# Shaping an antibody interface against a nicotinamidase

The starting design is an antibody Fv set against nicotinamidase from Gracilibacillus boraciitolerans.

Starting design: VH: EVKLLESGPGLVAPSESLSITCTISGFSLTSHGVSWIRQPPGKGLEWLGVIRTDGSTVFNSLFKSRLSITRDNSKSQVFLEMDSLQTDDTAMYYCAKAKTQVLLDYWGQGTSVTVSS VL: EIVMTQSPKFMSTSIGDRVNITCKATQNIDFELTWYQQKPGQSPQALIFLASIHVTGVPARFTGSGSGTDFTLTINNVKSEDLADYFCLQTYESERTFGSGTKLEIK

Target: MMKKTAVLVIDMINNFNFYEGDLLLHNTKEILSNVVKLKKYAKEHQFPIIYINDHYDTWDTNYKQIAQTCSSEKNEEVIAQGIPEKEDYFIMKPQMSGFFRTPLRSLLEHLEIEHLILTGIAGNICVLFTANDAHMRGYTIHVPPENCIASNTDRHNKEALKLMSEVFKADTEAI

Computed backbone of the complex, before any changes:
């Protein structure tokens, strides 16, 4: 019996205004077509898609205000992939992990989810720490390698995937 | 398109029974539960109970002894029955669809029930 | 049973104001709280579920926050169409309970 699965799209609404932001932006653009394919795969299988994003100090607004605050000419195609479609869910997070002080666990329980497919940025930061919390809570994890997550550097991304595979027992094969 | 429509008697004498039918379309009773809520005139919302996808029910404990919720999946109908009505049972009665167990995403327009002697 | 207490019971405000409506539970309900809006003569409509998750189509000026026992619905830049009664609903226990309600009026 196939496990009940949700897709987590992490921190795709991002202004990239930090020291290595241009590196992350470049690497994120490289995965965009795969993020789109993963979301289409999820819709075809009726897997819930849950967007999880840093609030950018806009706790009293929704994703539209976060997207407006973060948008520029350089990043609009990336931000488009972080915007929920009809029937999708959106959660703001205060810290690196999508589970920390958020309703993510409650939502996953009500949707009866057993398996998580993770995509987004950064692979060695928010994706990694969300995967850790998911593992500790008993979820099985699939992180498609290099196709659906990006970090500031390729080395950081590969290190994160190695940890998730070896320590969290995540499936890292391509979909 | 999801729709719910309540149909009830309008007027009920004290001590008699109430029967309201919720007719649904656009979803299956085996995929989504249906909750019943009432609102006395000028007052707040009062949760009455739910029938879940497996047919199990949960009731507000204040009404449990005189409340029944049943369904007919083939007719896409949910039934609310309440016994021993009194004047303070006068209210607007709603049925609502559960998108998830925590979200009532579609509500009927309600049916008004007046209990008077 | 879990009792949900809303405050204020009644609030009069002006267009453009920021409004906070609170809901307090008698026990920890984690994130299990949904906010409903009921405009005059209409059925309730969901705004926010699981404390902070927007229902599709709800204006950005509505936000939800809190966990545990204390929850807040915030309405920024109040508009005339926000004239309504507001209710919270706990979903932590199978036996659901609505909050006492808050009536929002425009001066």
């Amino acid at each position: 019996m196939m496990k009940k699965t949700a897709v987590l799209v992490i921190d795709m609404i991002n202004n990239f205004n930090f020291y290595e932001g241009d590196l992350l932006l470049h690497n994120t653009k490289e995965i965009l077509s795969n993020v789109v394919k993963l979301k289409k795969y999820a819709k075809e299988h009726q897997f819930p898609i849950i967007y999880i994003n840093d609030h950018y100090d806009t706790w009293d607004t929704n994703y539209k205000q976060i997207a407006q605050t973060c948008s520029s000419e350089k990043n609009e195609e990336v931000i488009a992939q972080g915007i929920p479609e009809k029937e999708d869910y959106f959660i703001m997070k205060p810290q690196m992990s999508g589970f920390f002080r958020t309703p993510l666990r409650s939502l996953l329980e009500h949707l009866e989810i057993e398996h998580l497919i993770l995509t987004g940025i950064a692979g060695n930061i928010c994706v990694l720490f969300t995967a850790n919390d998911a593992h500790m809570r008993g979820y099985t994890i699939h992180v498609p390698p290099e196709n659906c997550i990006a970090s500031n550097t390729d080395r950081h991304n590969k290190e994160a995937l190695k940890l998730m595979s070896e320590v969290f027992k995540a499936d890292t094969e391509a979909i | 398109e999801v729709k719910l429509l309540e149909s009830g008697p309008g007027l009920v004498a004290p001590s008699e029974s109430l029967s309201i039918t919720c007719t649904i379309s656009g979803f299956s009773l085996t995929s989504h539960g249906v909750s019943w809520i009432r609102q006395p005139p000028g007052k707040g919302l009062e949760w009455l109970g739910v029938i879940r996808t497996d047919g199990s029910t949960v009731f507000n404990s204040l009404f449990k002894s005189r409340l029944s919720i049943t369904r007919d999946n083939s007719k896409s109908q949910v039934f609310l029955e309440m016994d021993s009505l009194q004047t303070d049972d006068t209210a607007m009665y709603y049925c609502a669809k559960a998108k998830t167990q925590v979200l009532l995403d579609y509500w009927g327009q309600g049916t008004s029930v007046t209990v008077s002697s | 049973e879990i009792v949900m207490t809303q405050s204020p019971k009644f609030m009069s405000t002006s267009i453009g104001d920021r409004v906070n409506i609170t809901c307090k539970a008698t026990q920890n309900i984690d994130f299990e709280l949904t906010w409903y809006q009921q405009k005059p003569g209409q059925s309730p409509q969901a705004l926010i579920f699981l404390a902070s998750i927007h229902v599709t189509g709800v204006p950005a000026r509505f936000t939800g926050s809190g966990s545990g026992t204390d929850f807040t619905l915030t309405i920024n830049n109040v508009k005339s169409e926000d004239l309504a009664d507001y209710f919270c609903l706990q979903t932590y226990e199978s036996e659901r309970t609505f909050g006492s309600g808050t009536k929002l009026e425009i001066k």

HC and LC mark the binder's heavy and light chains, each numbered sequentially rather than by an antibody scheme. All structures here are computed, so every binding effect is a prediction, not a measurement.

The light chain makes most of the initial contacts. LC F31 covers the target's R101, T102 and P103, while LC F49, L50 and I53 lie across the helix bearing S106, L107 and H110 and the neighbouring strand residues Y89 and I91. CDR-H3 reaches target E87 and H110.

## Round 1

HC K99 in CDR-H3 forms a salt bridge with target E87. In CDR-L1, LC D30 grazes target S106 and LC E32 hydrogen-bonds to target H110. Does the HC K99E/LC D30E/LC E32D variant hold the target more tightly?

Seemingly not; its predicted grip loosens sharply, and no reliable pose emerges. Placing an acid opposite target E87 plausibly turns attraction into repulsion, though the other mutations may contribute.

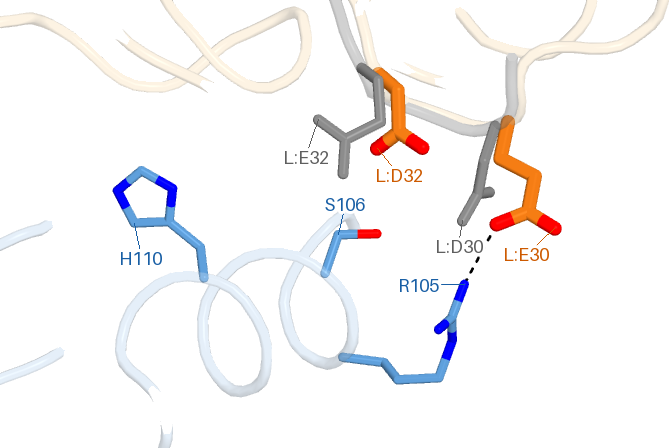
LC E32D and D30E near target R105, S106 and H110, with old side chains gray, new ones orange and target residues blue. The close-ups each come from a single predicted structure, whose polar contacts are dashed; a bond that most other predictions lack is treated as absent in the text.

## Round 2

LC F31 rests on target R101 through P103, and LC L50 in CDR-L2 on target S106, L107 and H110. Does LC F31V/L50I strengthen or weaken the complex?

It weakens the modelled complex greatly, leaving the pose uncertain. Valine offers less surface than a ring and isoleucine branches closer to the backbone than leucine, so either could spoil the fit.

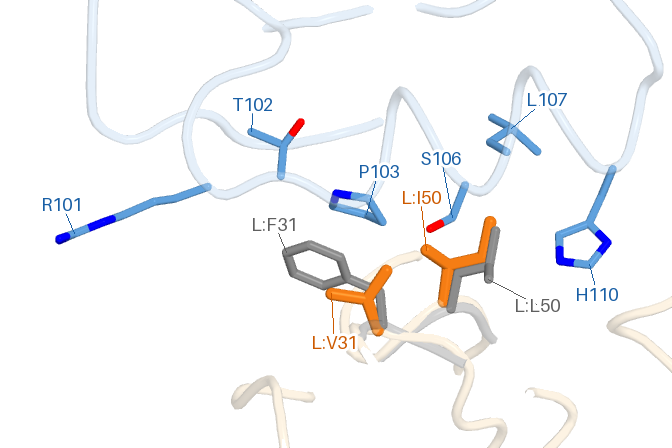
LC L50I and F31V, overlaid on the earlier pose, with target R101, T102, P103, S106, L107 and H110.

## Round 3

HC K99 has only its salt bridge to target E87. What is the expected binding outcome of HC K99R?

Probably improved binding, and the mutation is carried forward. Arginine keeps the bridge, hydrogen-bonds to target Y89 and the E87 backbone, and packs against both residues. Its broad, flat tip offers more hydrogen-bond donors than lysine, which likely explains the gain. HC T100 and Q101 also pick up target L111 and E112, respectively.

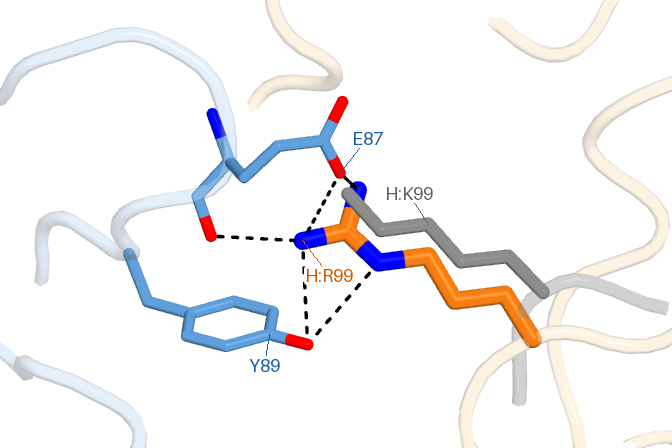
HC K99R with target E87 and Y89.

## Round 4

LC F31 covers the target loop leading into P103, while LC I53 in CDR-L2 nestles against target I91, P103 and L107. Does LC F31M/I53Y weaken or strengthen the association?

It is predicted to weaken it severely, with no dependable pose. Tyrosine may crowd this hydrophobic patch, and flexible methionine may be a poor substitute for a flat ring.

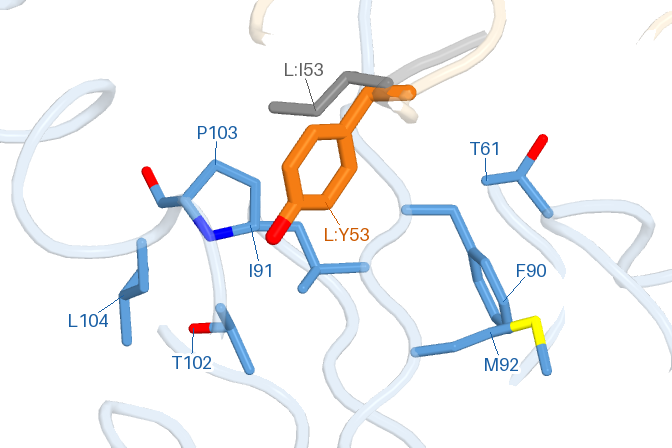
LC I53Y, overlaid on the earlier pose, near target I91, T102, P103 and L104.

## Round 5

In CDR-H3, HC T100 touches target Y89 and L111, HC Q101 hydrogen-bonds to target E112, and HC V102 leans on target H110. Does the HC T100S/Q101R/V102Y variant hold on more tightly?

Seemingly yes, in the model, and it becomes the best design so far. The pose shifts. HC S100 hydrogen-bonds to target H110, HC R101 brushes target E109, and HC Y102 packs along the helix, hydrogen-bonding to target S106 and E109. HC R99 trades the target's E87 backbone for that of H110, which gains HC L103 and loses LC E32. The richer network on the helix probably helps, but the credit belongs to the trio.

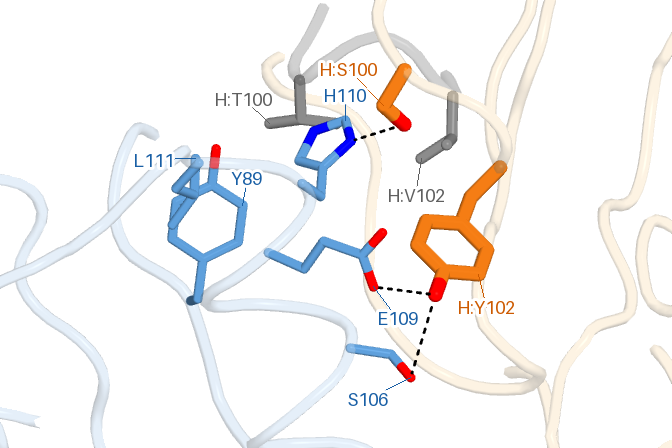
HC V102Y and T100S with target Y89, S106, E109, H110 and L111.

## Round 6

HC R99 now hydrogen-bonds to the backbone of target H110, and LC F31 still spans target R101 through P103. Does HC R99K/LC F31I strengthen or weaken the complex?

It weakens the predicted complex considerably. Lysine touches target H110 without the hydrogen bond, and isoleucine reaches only target P103. Keeping charge and hydrophobicity is apparently not enough when shape changes.

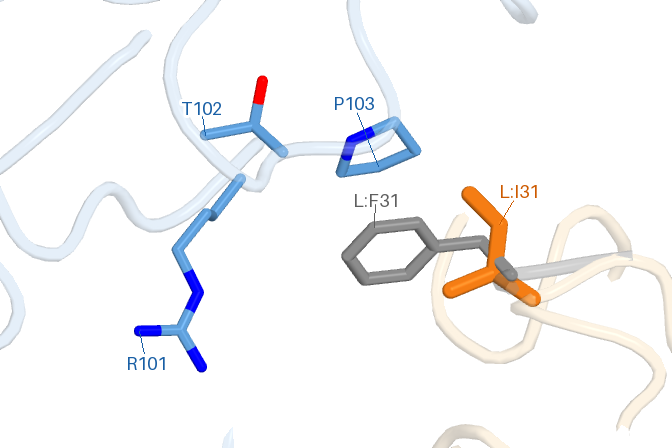
LC F31I with target R101, T102 and P103.

## Round 7

HC A98 in CDR-H3 has no lasting target contact. What binding outcome is expected from HC A98N?

Probably unchanged binding, so alanine stays. Asparagine finds no partner on the target either.

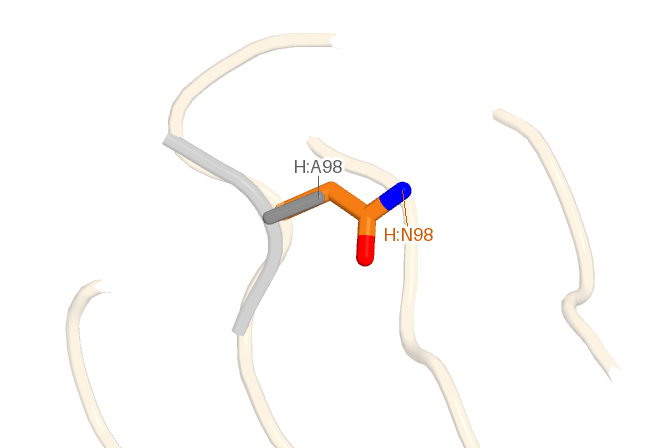
HC A98N, with no target residue close enough to draw.

## Round 8

Like HC A98, LC D30 makes no consistent contact in this pose. Does HC A98N/LC D30E weaken or strengthen the association?

It does neither appreciably in the model, and is not kept. Even the longer acid fails to engage the target.

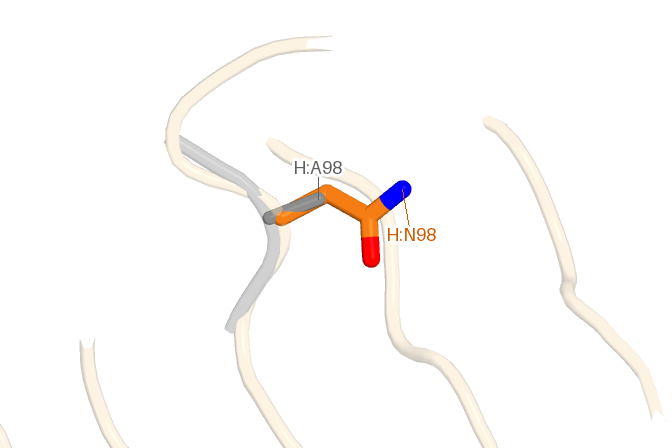
HC A98N, with no target residue within drawing range.

## Round 9

HC R99 holds the target's H110 backbone, and LC I53 contacts target Y89, I91, P103 and L107. Does the HC R99N/LC I53L variant grip more tightly?

Seemingly not; the predicted grip is far looser. Asparagine touches target H110 but loses the hydrogen bond, and leucine retains only target L107. LC F49 gains target Y89, while LC R18 loses its salt bridge to target D60. Both reach and branching may matter here.

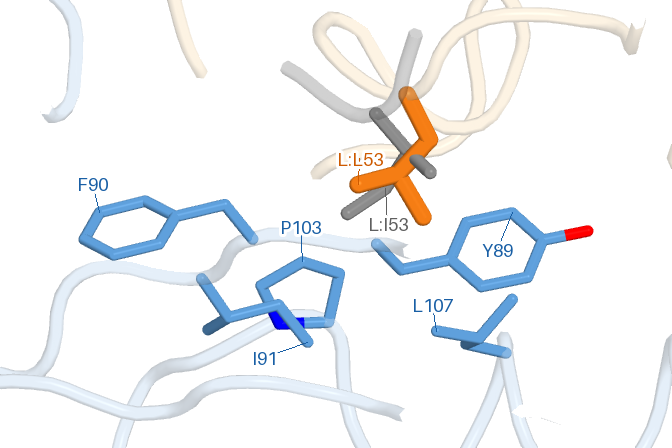
LC I53L with target Y89, F90, I91, P103 and L107.

## Round 10

HC Y102 hydrogen-bonds to target S106 and E109, and LC L50 packs against target S106 and L107. Does HC Y102W/LC L50Q strengthen or weaken the complex?

It weakens the computed complex drastically, and no clear pose remains. Tryptophan adds bulk and lacks the hydroxyl, while glutamine brings a polar amide to a hydrophobic contact. Either could be responsible.

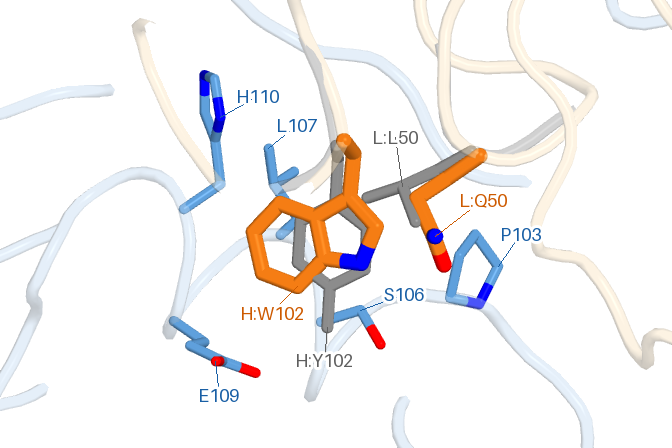
HC Y102W and LC L50Q, overlaid on the earlier pose, with target P103, S106, L107, E109 and H110.

## Round 11

LC R96 in CDR-L3 does not steadily touch the target. What is the expected binding outcome of LC R96K?

Probably little change, so arginine remains. Lysine preserves the charge and likewise stays off the interface.

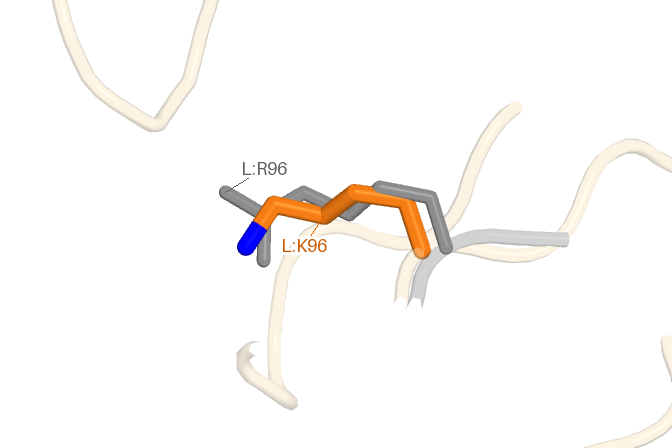
LC R96K, with no target residue near enough to show.

## Round 12

HC S31 in CDR-H1 has no stable target contact, and LC S52 in CDR-L2 rests against target T61. Does HC S31D/LC S52V weaken or strengthen the association?

It is predicted to strengthen it, and both mutations join the best design so far. The aspartate stays clear of the target, the valine only skims target P103, and LC R18 loses its bridge to target D60. These contacts do not explain the gain.

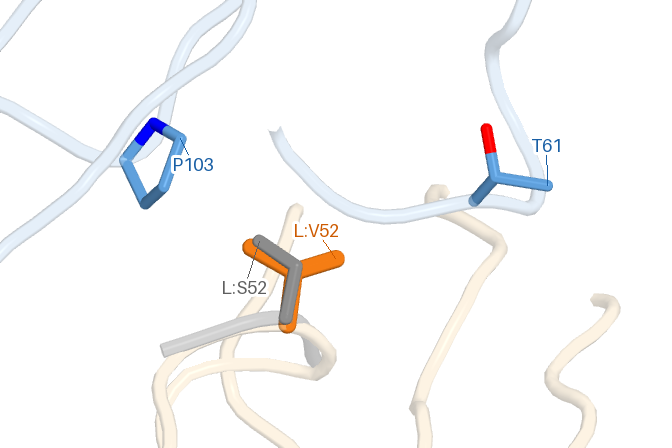
LC S52V with target T61 and P103.

## Round 13

HC S100 hydrogen-bonds to target H110, and HC Y102 to target S106 and E109. LC T91 in CDR-L3 has no regular contact. Does the HC S100G/HC Y102V/LC T91N variant hold on more tightly?

Seemingly not; its modelled grip loosens. Glycine scarcely meets target H110, valine packs on it, and asparagine remains unengaged. HC R99 also loses its backbone hydrogen bond. Added light-chain packing on target Y89 and P103 apparently cannot offset the lost polar network.

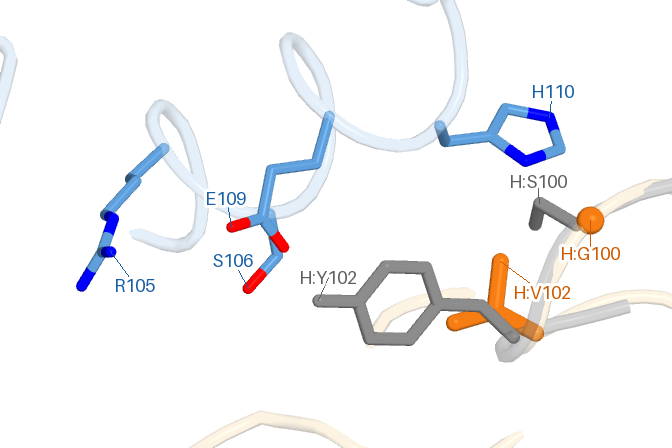
HC Y102V and S100G with target R105, S106, E109 and H110.

## Round 14

HC S100 and L103 both contact target H110, while LC F31 covers target R101 through P103. Does HC S100D/HC L103V/LC F31S strengthen or weaken the complex?

It weakens the predicted complex greatly, with no trustworthy pose. Two hydrophobic side chains shrink and an acid arrives near the target's E109 region, so several causes are plausible.

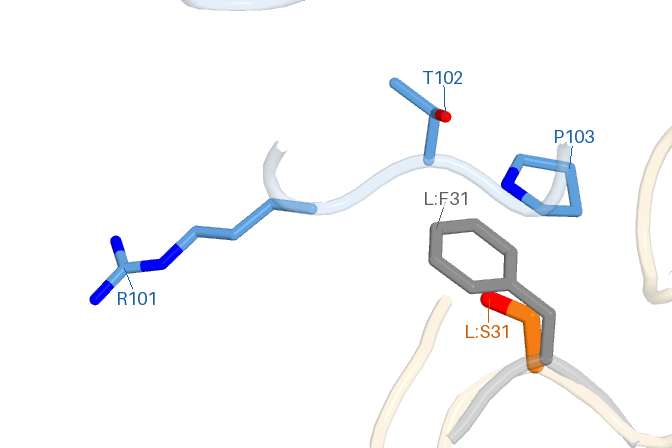
LC F31S, overlaid on the earlier pose, with target R101, T102 and P103.

## Round 15

HC R52 in CDR-H2 and HC L104 in CDR-H3 lack steady contacts, and LC E32 now just brushes target S106. What is the expected binding outcome of HC R52W/HC L104M/LC E32D?

Probably about the same binding, and none is retained. The heavy-chain replacements stay unengaged and aspartate still brushes target S106, suggesting that these positions contribute little in this pose.

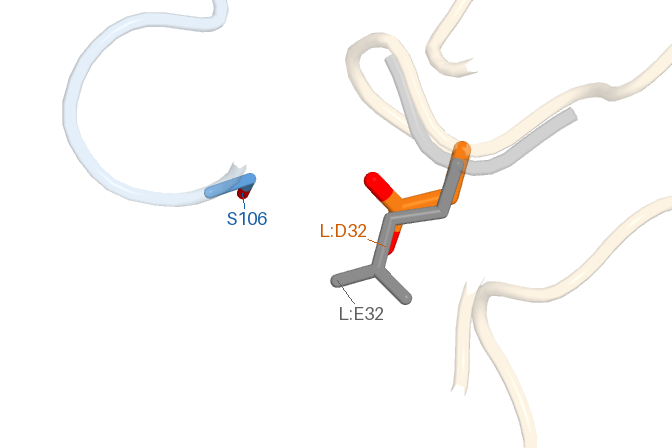
LC E32D with target S106.

## Round 16

HC Y102 bonds to target S106 and E109, and framework residue LC F49 packs against target L107 and H110. Does HC Y102N/LC F49W weaken or strengthen the association?

It is predicted to weaken it sharply, leaving the pose unresolved. Asparagine may be too short to replace tyrosine, and tryptophan too large for its space.

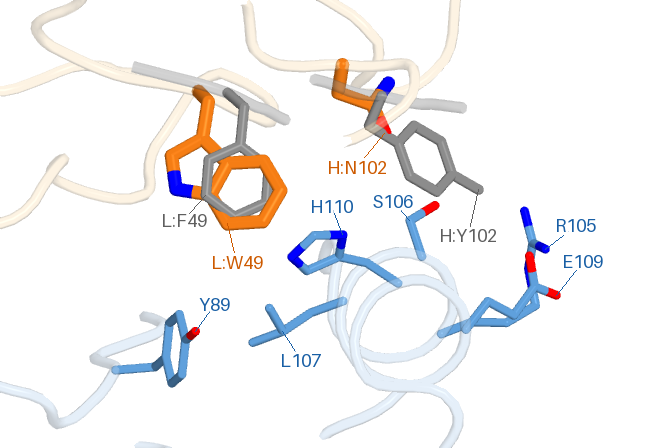
LC F49W and HC Y102N with target Y89, R105, S106, L107, E109 and H110.

## The resulting design

The best design overall comes from round 12 and carries HC S31D/K99R/T100S/Q101R/V102Y and LC S52V. It is predicted to bind far better than the start, with a confidently modelled interface.

Final design: VH: EVKLLESGPGLVAPSESLSITCTISGFSLTDHGVSWIRQPPGKGLEWLGVIRTDGSTVFNSLFKSRLSITRDNSKSQVFLEMDSLQTDDTAMYYCAKARSRYLLDYWGQGTSVTVSS VL: EIVMTQSPKFMSTSIGDRVNITCKATQNIDFELTWYQQKPGQSPQALIFLAVIHVTGVPARFTGSGSGTDFTLTINNVKSEDLADYFCLQTYESERTFGSGTKLEIK

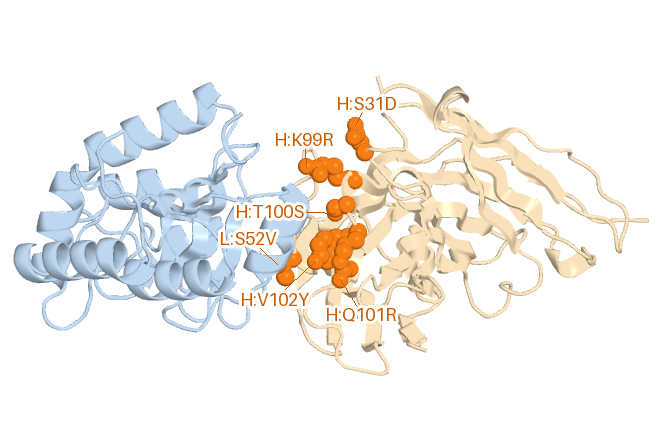
The whole final complex, with the target pale blue, the binder pale orange and side chains that differ from the start as orange spheres.

## What this target wants

The predictions favor a polar CDR-H3 network on the target helix. HC R99 reaches the backbone of target H110, small HC S100 hydrogen-bonds to the same residue, and HC L103 packs against it. HC R101 forms a salt bridge with target E109, while HC Y102 supplies a ring and hydroxyl for target S106 and E109.

Alongside, they favor closely fitted hydrophobic side chains: aromatic LC F31 over target R101 through P103, aromatic LC F49 on target L107 and H110, LC L50 on target P103, S106 and L107, and β-branched LC I53 on target Y89, I91 and L107.

They disfavor replacing HC R99 or Y102, removing the LC F31 ring, and enlarging, rebranching or adding polarity to the other light-chain anchors. Those losses all come from combined mutations, so individual blame is uncertain. Mutating only positions that make little or no target contact leaves predicted binding about the same.